# An antibody Fv against an ArnR1-like winged helix-turn-helix protein

The target was an ArnR1-like winged helix-turn-helix domain-containing protein from Thermoprotei.

Target sequence: MKKRSRARIVYDILNHLAFRGSTTITGVSYIARMPYDRAEELVMDLEKRGLVRITKTESGRIVSITDKGLKALEDLEKAIKILEKLGLDTT

Starting Fv, with each chain numbered sequentially: VH: QVQLVQSGAEVKKPGASVKVSCKASGYTFTTFPINWVRQAPGQGLEWIGVILPYLSRTWLDQKFKDRVTITVDKSTSTAYMELSSLRSEDTAVYYCARLYGPYNGLAYWGQGTLVTVSS VL: EIVLTQSPATLSLSPGERATLSCRASESVIDAGESLLNWFQQKPGQPPKLLIHAANIKASGVPSRFSGSGSGTDFTLTISSLEPEDFAVYFCQQSKSKVITFGGGTKVEIK

Predicted complex (target, then binder):
């Protein structure tokens, strides 16, 4: 199995959130195919950058996308298309 | 508090078009998909399609692909569903609905818009 | 497309009886370790009301007599002791895919 770049992993997470509205940190670990602690670190970094919001509930932490995260998703999609046109690896 | 308020009932003739509105409040409109679902009298629920408001991306059931246009106006937090070339079997209550939480149940529903198609 | 098949189509029962409603999916509705299968109640002239999400998690304000069970493809909604207000139509819905689908419904009617 070919490892995804960090950019592709972030794209996959933001794209999933755009469609779903929210997920859990466990959900992110599934999307990113990484252990829970690494997924938690990634989610905290995305929150620090304002791309996602973590909300604490009685049943756990919920991760949702922000408007800034949606803008980043749009920009990532454009960047991926440019790289593909140039024949560069987008994975 | 999340609310979805739809436009009023419509009576249309076959071949016409109808555009139903769904005004959202109580949440960040752009971050949650809006689904459209209809229910003919005495029948079950039929999914029409979904829009991601920020990206204006839509996915439609194949049955509706050529007759339905789903759009949004971000400035008014309003989604629209337009169904063209109306037939009598399009008579139904049309709902907009929004997902809740990470499990994506359709928890928030508009009040419904009755569209009656009669000659 | 994920097809949801509900059975029975009609369930004729009296208040106080236990209702058991089935929903079967044509393929697994598991996403990120959760079964994305939801249950709704609908009364005439009203939009559907969410009862259960993720197969077994009650929505806010839903009475304790309602419970959901199952995983993957086979799901059950149970009403432990029917109240007069529980006579309604119940739908399952999957939200694993972008294309949301509903079961055909089970009408729970008074005997």
């Amino acid at each position: 199995m070919k490892k995804r770049s960090r950019a592709r992993i972030v794209y996959d997470i933001l794209n999933h959130l755009a469609f779903r509205g929210s997920t859990t940190i466990t959900g992110v670990s599934y999307i990113a195919r990484m252990p829970y602690d690494r997924a938690e670190e990634l989610v905290m970094d995305l929150e620090k950058r304002g791309l996602v919001r973590i909300t604490k509930t009685e049943s756990g932490r919920i991760v949702s996308i922000t408007d800034k995260g949606l803008k980043a998703l749009e920009d990532l999609e454009k960047a991926i298309k440019i790289l593909e046109k140039l024949g560069l690896d987008t994975t | 508090q999340v609310q979805l308020v739809q436009s009023g009932a419509e009576v249309k003739k076959p071949g016409a078009s109808v555009k139903v509105s769904c005004k959202a409040s109580g949440y960040t409109f752009t971050t949650f998909p809006i689904n459209w679902v209809r229910q003919a009298p005495g029948q079950g629920l039929e999914w029409i399609g979904v829009i991601l408001p920020y990206l204006s991306r839509t996915w439609l059931d194949q049955k509706f692909k050529d007759r339905v246009t789903i759009t949004v106006d971000k400035s008014t937090s309003t989604a629209y569903m337009e169904l063209s070339s109306l037939r009598s079997e399009d008579t139904a209550v049309y709902y907009c609905a929004r997902l809740y939480g990470p499990y994506n149940g359709l928890a928030y529903w508009g009040q419904g818009t009755l569209v009656t198609v009669s000659s | 497309e994920i097809v949801l098949t509900q059975s029975p189509a009609t369930l004729s029962l009296s208040p106080g009886e236990r209702a058991t409603l089935s929903c079967r999916a044509s393929e697994s509705v598991i996403d990120a370790g959760e079964s994305l299968l939801n249950w709704f109640q609908q009364k005439p002239g009203q939009p559907p009301k969410l009862l259960i999400h993720a197969a077994n998690i009650k929505a806010s304000g839903v009475p304790s007599r309602f419970s959901g069970s199952g995983s993957g493809t086979d799901f059950t909604l149970t009403i432990s002791s029917l109240e007069p207000e529980d006579f309604a139509v119940y739908f399952c819905q999957q939200s694993k895919s972008k294309v949301i689908t509903f079961g055909g419904g089970t009408k729970v009617e008074i005997k």

All structures here were predicted, and every binding outcome was computed from them rather than measured.

1. The mutant combining heavy G101S, light S95T and light K98V ranked about level with the starting design, which remained the current lead. Heavy G101 in CDR-H3 had hydrogen-bonded through its backbone to target S22, which serine only grazed. In CDR-L3, light T95 kept the backbone bond to target R20, and light V98 lay against target F19 as lysine had, suggesting that this contact needed no charge.

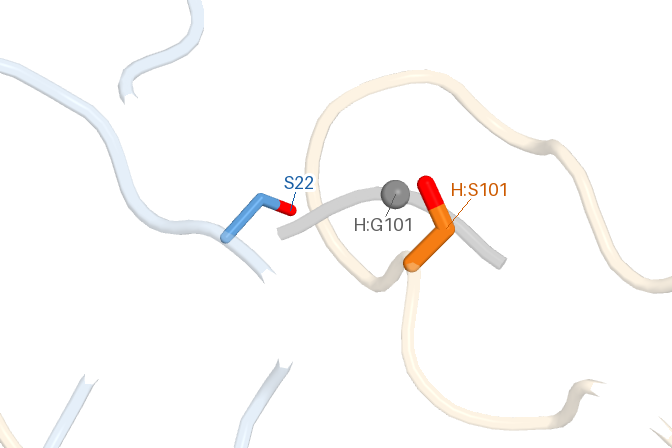
Heavy G101S beside target S22, with the old side chain gray, the new one orange and target residues blue. Only one of the repeated predictions is pictured each time, with dashes for its possible hydrogen bonds; a bond that most other predictions lack is treated as absent in the text.

2. Heavy R57D, light A32L and light K96E together left predicted binding much the same and were not kept. The CDR-H2 swap gave up a salt bridge to target E77. In CDR-L1, leucine extended alanine's contact with target G27 and Y30 to H16 and I31, while light E96 kept the backbone bond to target R20. Extra packing may have offset the lost charge pair.

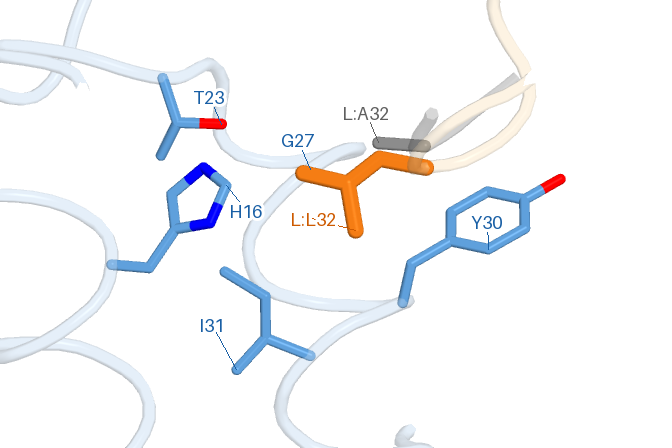
Light A32L with target H16, T23, G27, Y30 and I31.

3. With light D31E, the calculation showed no real preference, and the current lead stood. Aspartate and glutamate both formed a salt bridge from CDR-L1 to target R20, whose long, flexible side chain could apparently meet either acid.

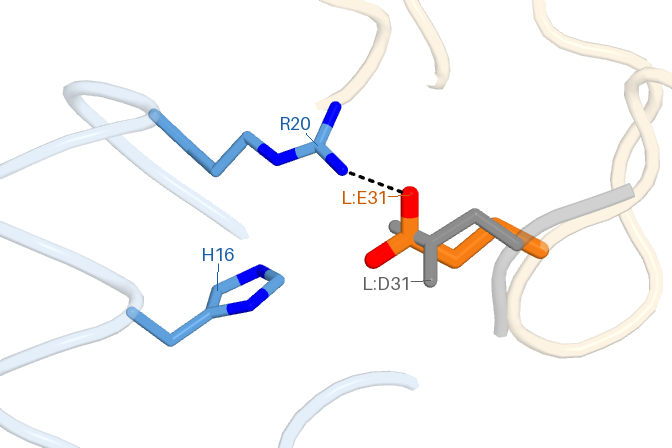
Light D31E with target H16 and R20.

4. Heavy T31D was predicted to bind far worse and was dropped. This CDR-H1 threonine had rested against target L70, but the mutant could not be placed reliably on the target. A carboxylate was probably a poor fit beside a nonpolar leucine and near the like charge of target D67.

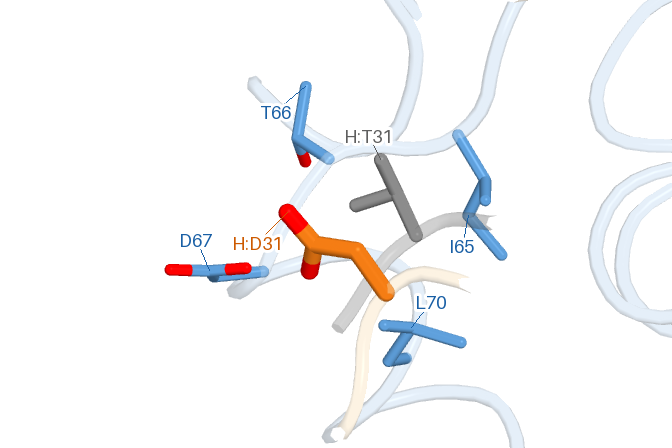
Heavy T31D with target I65, T66, D67 and L70.

5. Heavy Y54L ranked about the same as the current lead and did not replace it. The CDR-H2 tyrosine had lain along helical target residues L70 and K71, and leucine covered both and reached D67. Elsewhere, light D31 gained a hydrogen bond to target H16, while heavy P33 lost contact with target F19. In this background, an aromatic ring seemed dispensable.

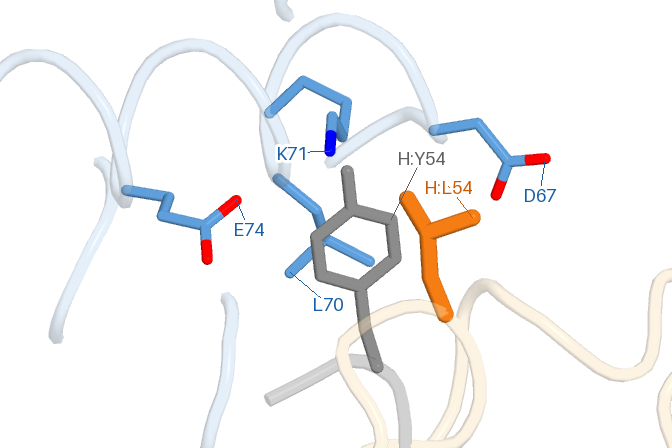
Heavy Y54L with target D67, L70, K71 and E74.

6. The calculation strongly disfavored heavy T31I with heavy P33E, and the pair was discarded. The original CDR-H1 residues had contacted target L70 and F19, respectively, and the mutant yielded no dependable model of the complex. Losing the threonine hydroxyl or placing a charge against phenylalanine could each have been costly.

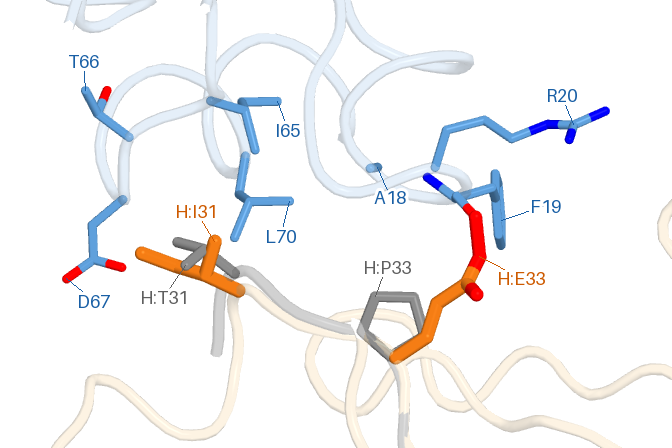
Heavy T31I and P33E with target A18, F19, R20, I65, T66, D67 and L70.

7. A mutant carrying heavy F32Y, light L36G and light S95N was predicted to bind better and became the current lead. Heavy F32 in CDR-H1 had touched target G21, and tyrosine added R20, a plausible partner for a polar aromatic ring. Light G36 gave up leucine's marginal contact with target R20, and light N95 preserved the backbone bond to it. The new ring contact may have helped, but no swap was tested alone.

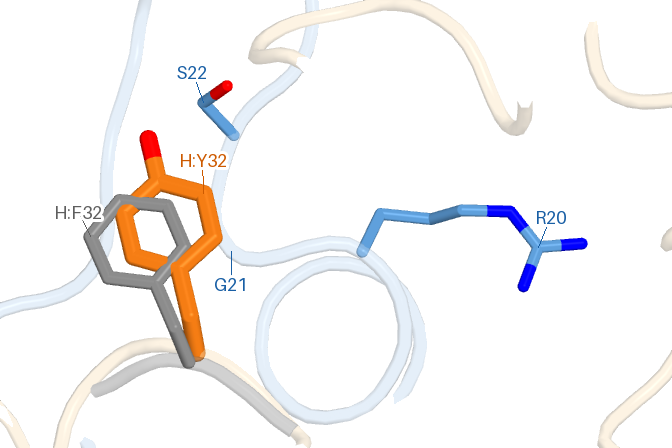
Heavy F32Y with target R20, G21 and S22.

8. Heavy P102F, light N95T and light K96D ranked worse as a set and were not retained. The CDR-H3 proline had nestled against the target's strand residues T23, T24 and I62, whereas phenylalanine only brushed R20, S22 and T23. Both light positions lost their backbone bonds to target R20. Loosening of both CDR3 loops probably explained the decline, although light T95 had been tolerated in mutant 1.

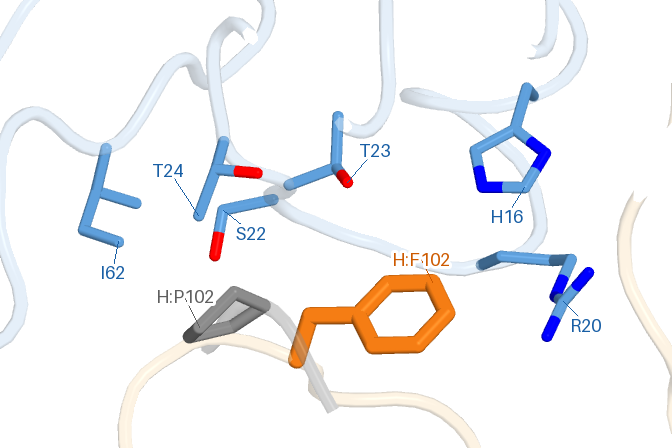
Heavy P102F with target H16, R20, S22, T23, T24 and I62.

9. Light N95R was neither favored nor disfavored, so asparagine stayed. In place of asparagine's main-chain hydrogen bond, arginine bonded to the backbone of target R20 and leaned against that residue. Heavy T31 gained a hydrogen bond to target D67 while heavy G101 lost its bond to target S22, in what looked like an even trade.

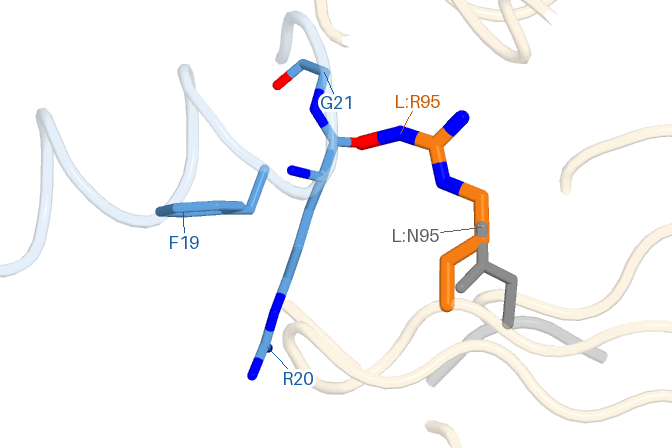
Light N95R with target F19, R20 and G21.

10. Predicted binding worsened with heavy T31P and heavy P33V, leaving the current lead in place. Heavy T31 had by now settled against target I65 and T66, but proline merely skimmed D67 and L70. Valine maintained the contact with target F19, while heavy L52 lost target A18 and heavy G101 lost its bond to target S22. Proline, lacking both a hydroxyl and a backbone NH, may have unsettled CDR-H1, though valine could have contributed.

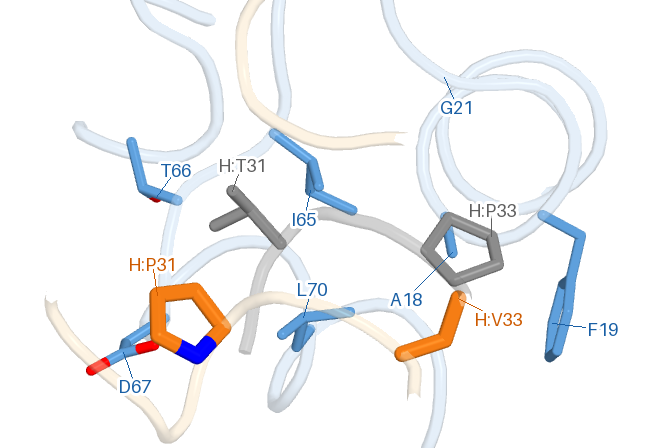
Heavy T31P and P33V with target A18, F19, G21, I65, T66, D67 and L70.

11. The double swap of light A32N and light G33N was disfavored by the calculation and set aside. Light residue 32 moved from target G27 to I31, and light residue 33 made fuller contact with target Y30. Despite some heavy-chain gains, light K96 lost its backbone bond to target R20, and heavy L52 left target A18. Two polar amides may have suited this largely nonpolar helical patch poorly.

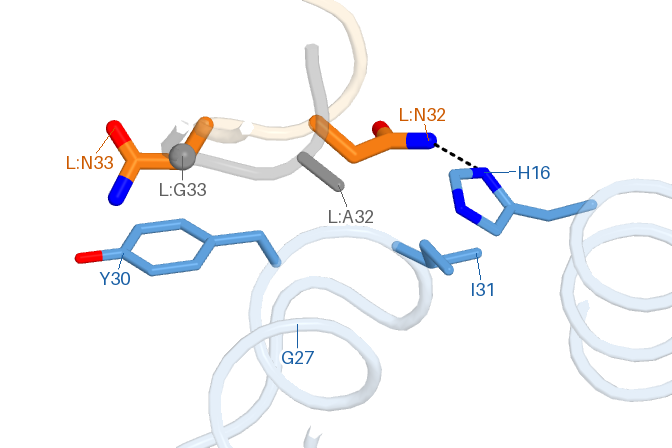
Light A32N and G33N with target H16, G27, Y30 and I31.

12. Heavy T28G paired with heavy Y54L ranked worse and was not carried forward. Glycine removed a faint CDR-H1 contact with target D67, and heavy T31 slipped off target T66. Leucine touched target D67, L70 and K71 just as tyrosine had. Since heavy Y54L had been neutral in mutant 5, a more flexible CDR-H1 was a plausible cause, although the background had also changed.

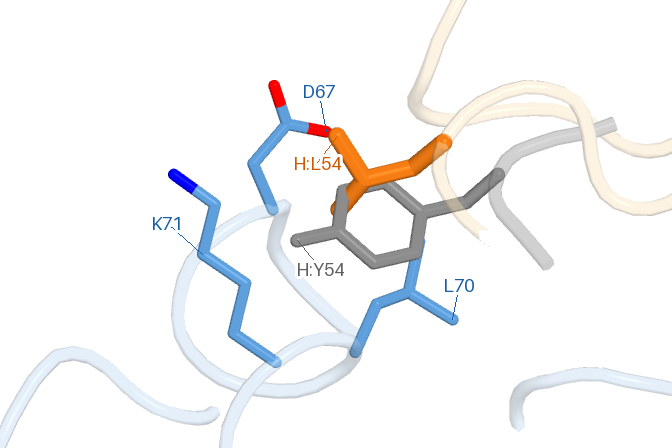
Heavy Y54L with target D67, L70 and K71.

13. The calculation favored heavy L55F with heavy P102F, and this mutant became the current lead. Heavy L55 in CDR-H2 had reached only target E74, while the larger ring also covered L70 and L73, a nonpolar stretch of helix. Heavy F102 held no consistent contact in place of proline's, but heavy Y103 picked up target I62, and the backbone bond of heavy G101 moved from target S22 to R20. Heavy F55 offered the likelier explanation, since heavy P102F had also appeared in the disfavored mutant 8, but neither swap was isolated.

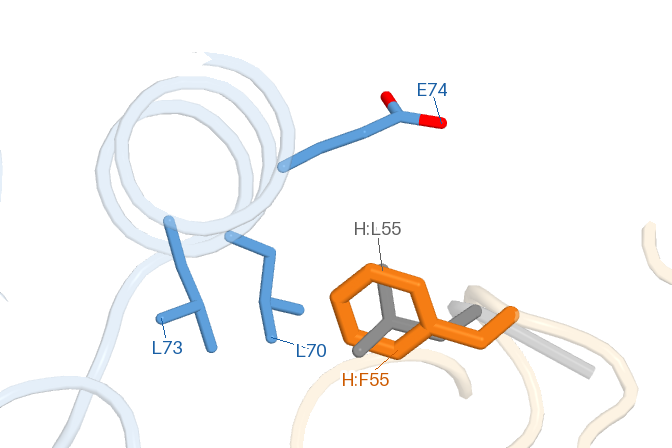
Heavy L55F with target L70, L73 and E74.

14. Heavy N104S was predicted to bind better and was adopted as the current lead. The CDR-H3 asparagine no longer had a lasting contact, and serine only just reached target R20. Around it, heavy Y32 and L99 came against target R20 and heavy Y54 regained target D67, while heavy Y100 and Y103 lost contacts. The benefit was probably indirect, with the smaller side chain letting the loop resettle around the arginine.

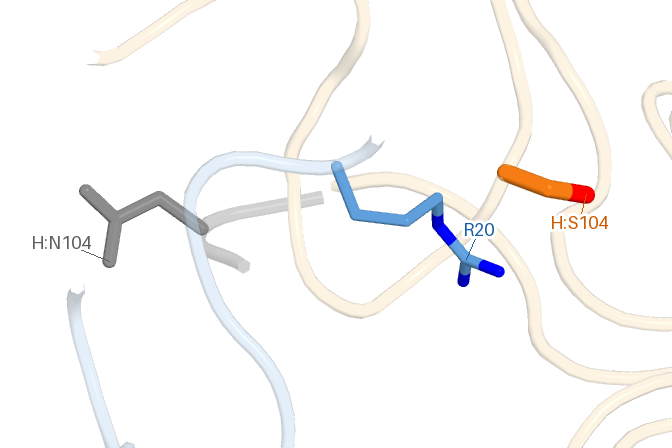
Heavy N104S near target R20, with the old binder laid onto the new pose.

15. The mutant with heavy Y54V, W59E and G101L ranked far worse and was not kept. Valine retained only target L70 from tyrosine's span of D67, L70 and K71. Glutamate scarcely met target F19, against which the CDR-H2 tryptophan had lain. Leucine reached target I62, but its backbone bonded to S22 instead of R20, and heavy Y32 and F102 also lost their hold on target R20. Lost aromatic cover and a displaced CDR-H3 could both have contributed.

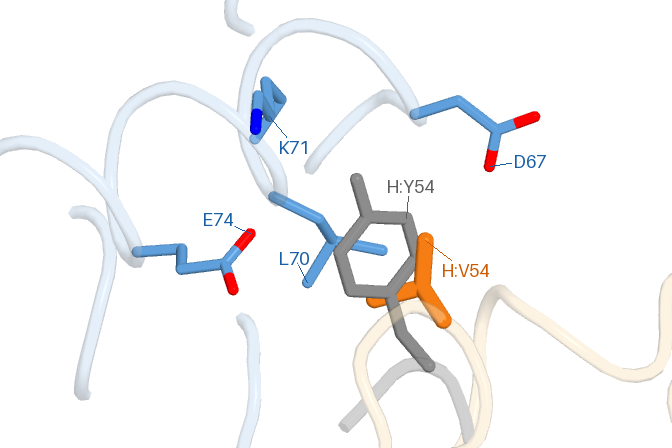
Heavy Y54V with target D67, L70, K71 and E74.

The best design overall was mutant 14, which carried heavy F32Y, L55F, P102F and N104S with light L36G and S95N. It ranked far better than the start, and its interface was predicted with confidence.

Final sequence: VH: QVQLVQSGAEVKKPGASVKVSCKASGYTFTTYPINWVRQAPGQGLEWIGVILPYFSRTWLDQKFKDRVTITVDKSTSTAYMELSSLRSEDTAVYYCARLYGFYSGLAYWGQGTLVTVSS VL: EIVLTQSPATLSLSPGERATLSCRASESVIDAGESGLNWFQQKPGQPPKLLIHAANIKASGVPSRFSGSGSGTDFTLTISSLEPEDFAVYFCQQNKSKVITFGGGTKVEIK

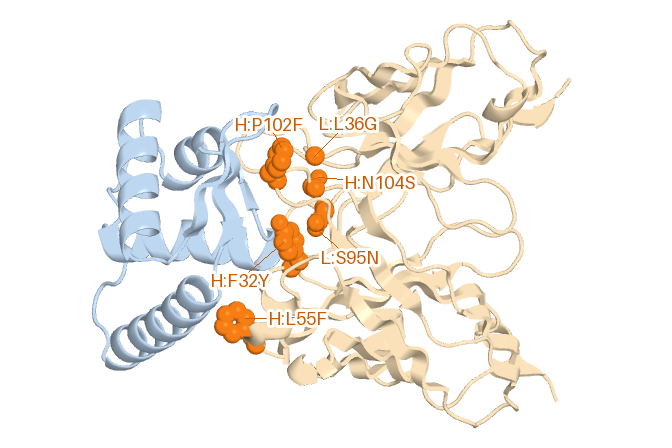
The final complex, with the target pale blue, the binder pale orange and the side chains that differ from the start as orange spheres.

The predictions favored a binder that surrounded target R20. In the final model, acids at light 31 and 34 formed salt bridges to it, heavy Y32 and L99 flanked it, and the backbone of heavy G101 and F102 hydrogen-bonded to it, with a small serine preferred at heavy 104. Heavy F102 also lay across target T23, T24, S59 and I62 in that model. Neighboring target F19 drew mainly nonpolar partners: heavy P33, L52 and W59, along with light K98.

Along the target helix from D67 to E77, the calculation favored designs with sizable hydrophobic side chains at heavy 54 and 55, flanked by a hydrogen bond from heavy T30 to target D67 and a salt bridge from heavy R57 to target E77. Light 95 tolerated varied polar residues, and light 31 took either acid. Heavy 31 was best left as threonine, with aspartate the clearest swap to avoid. On the weaker evidence of combined swaps, the predictions also argued against acids facing target F19, glycine at heavy 28, valine at heavy 54, leucine at heavy 101 and paired asparagines at light 32 and 33.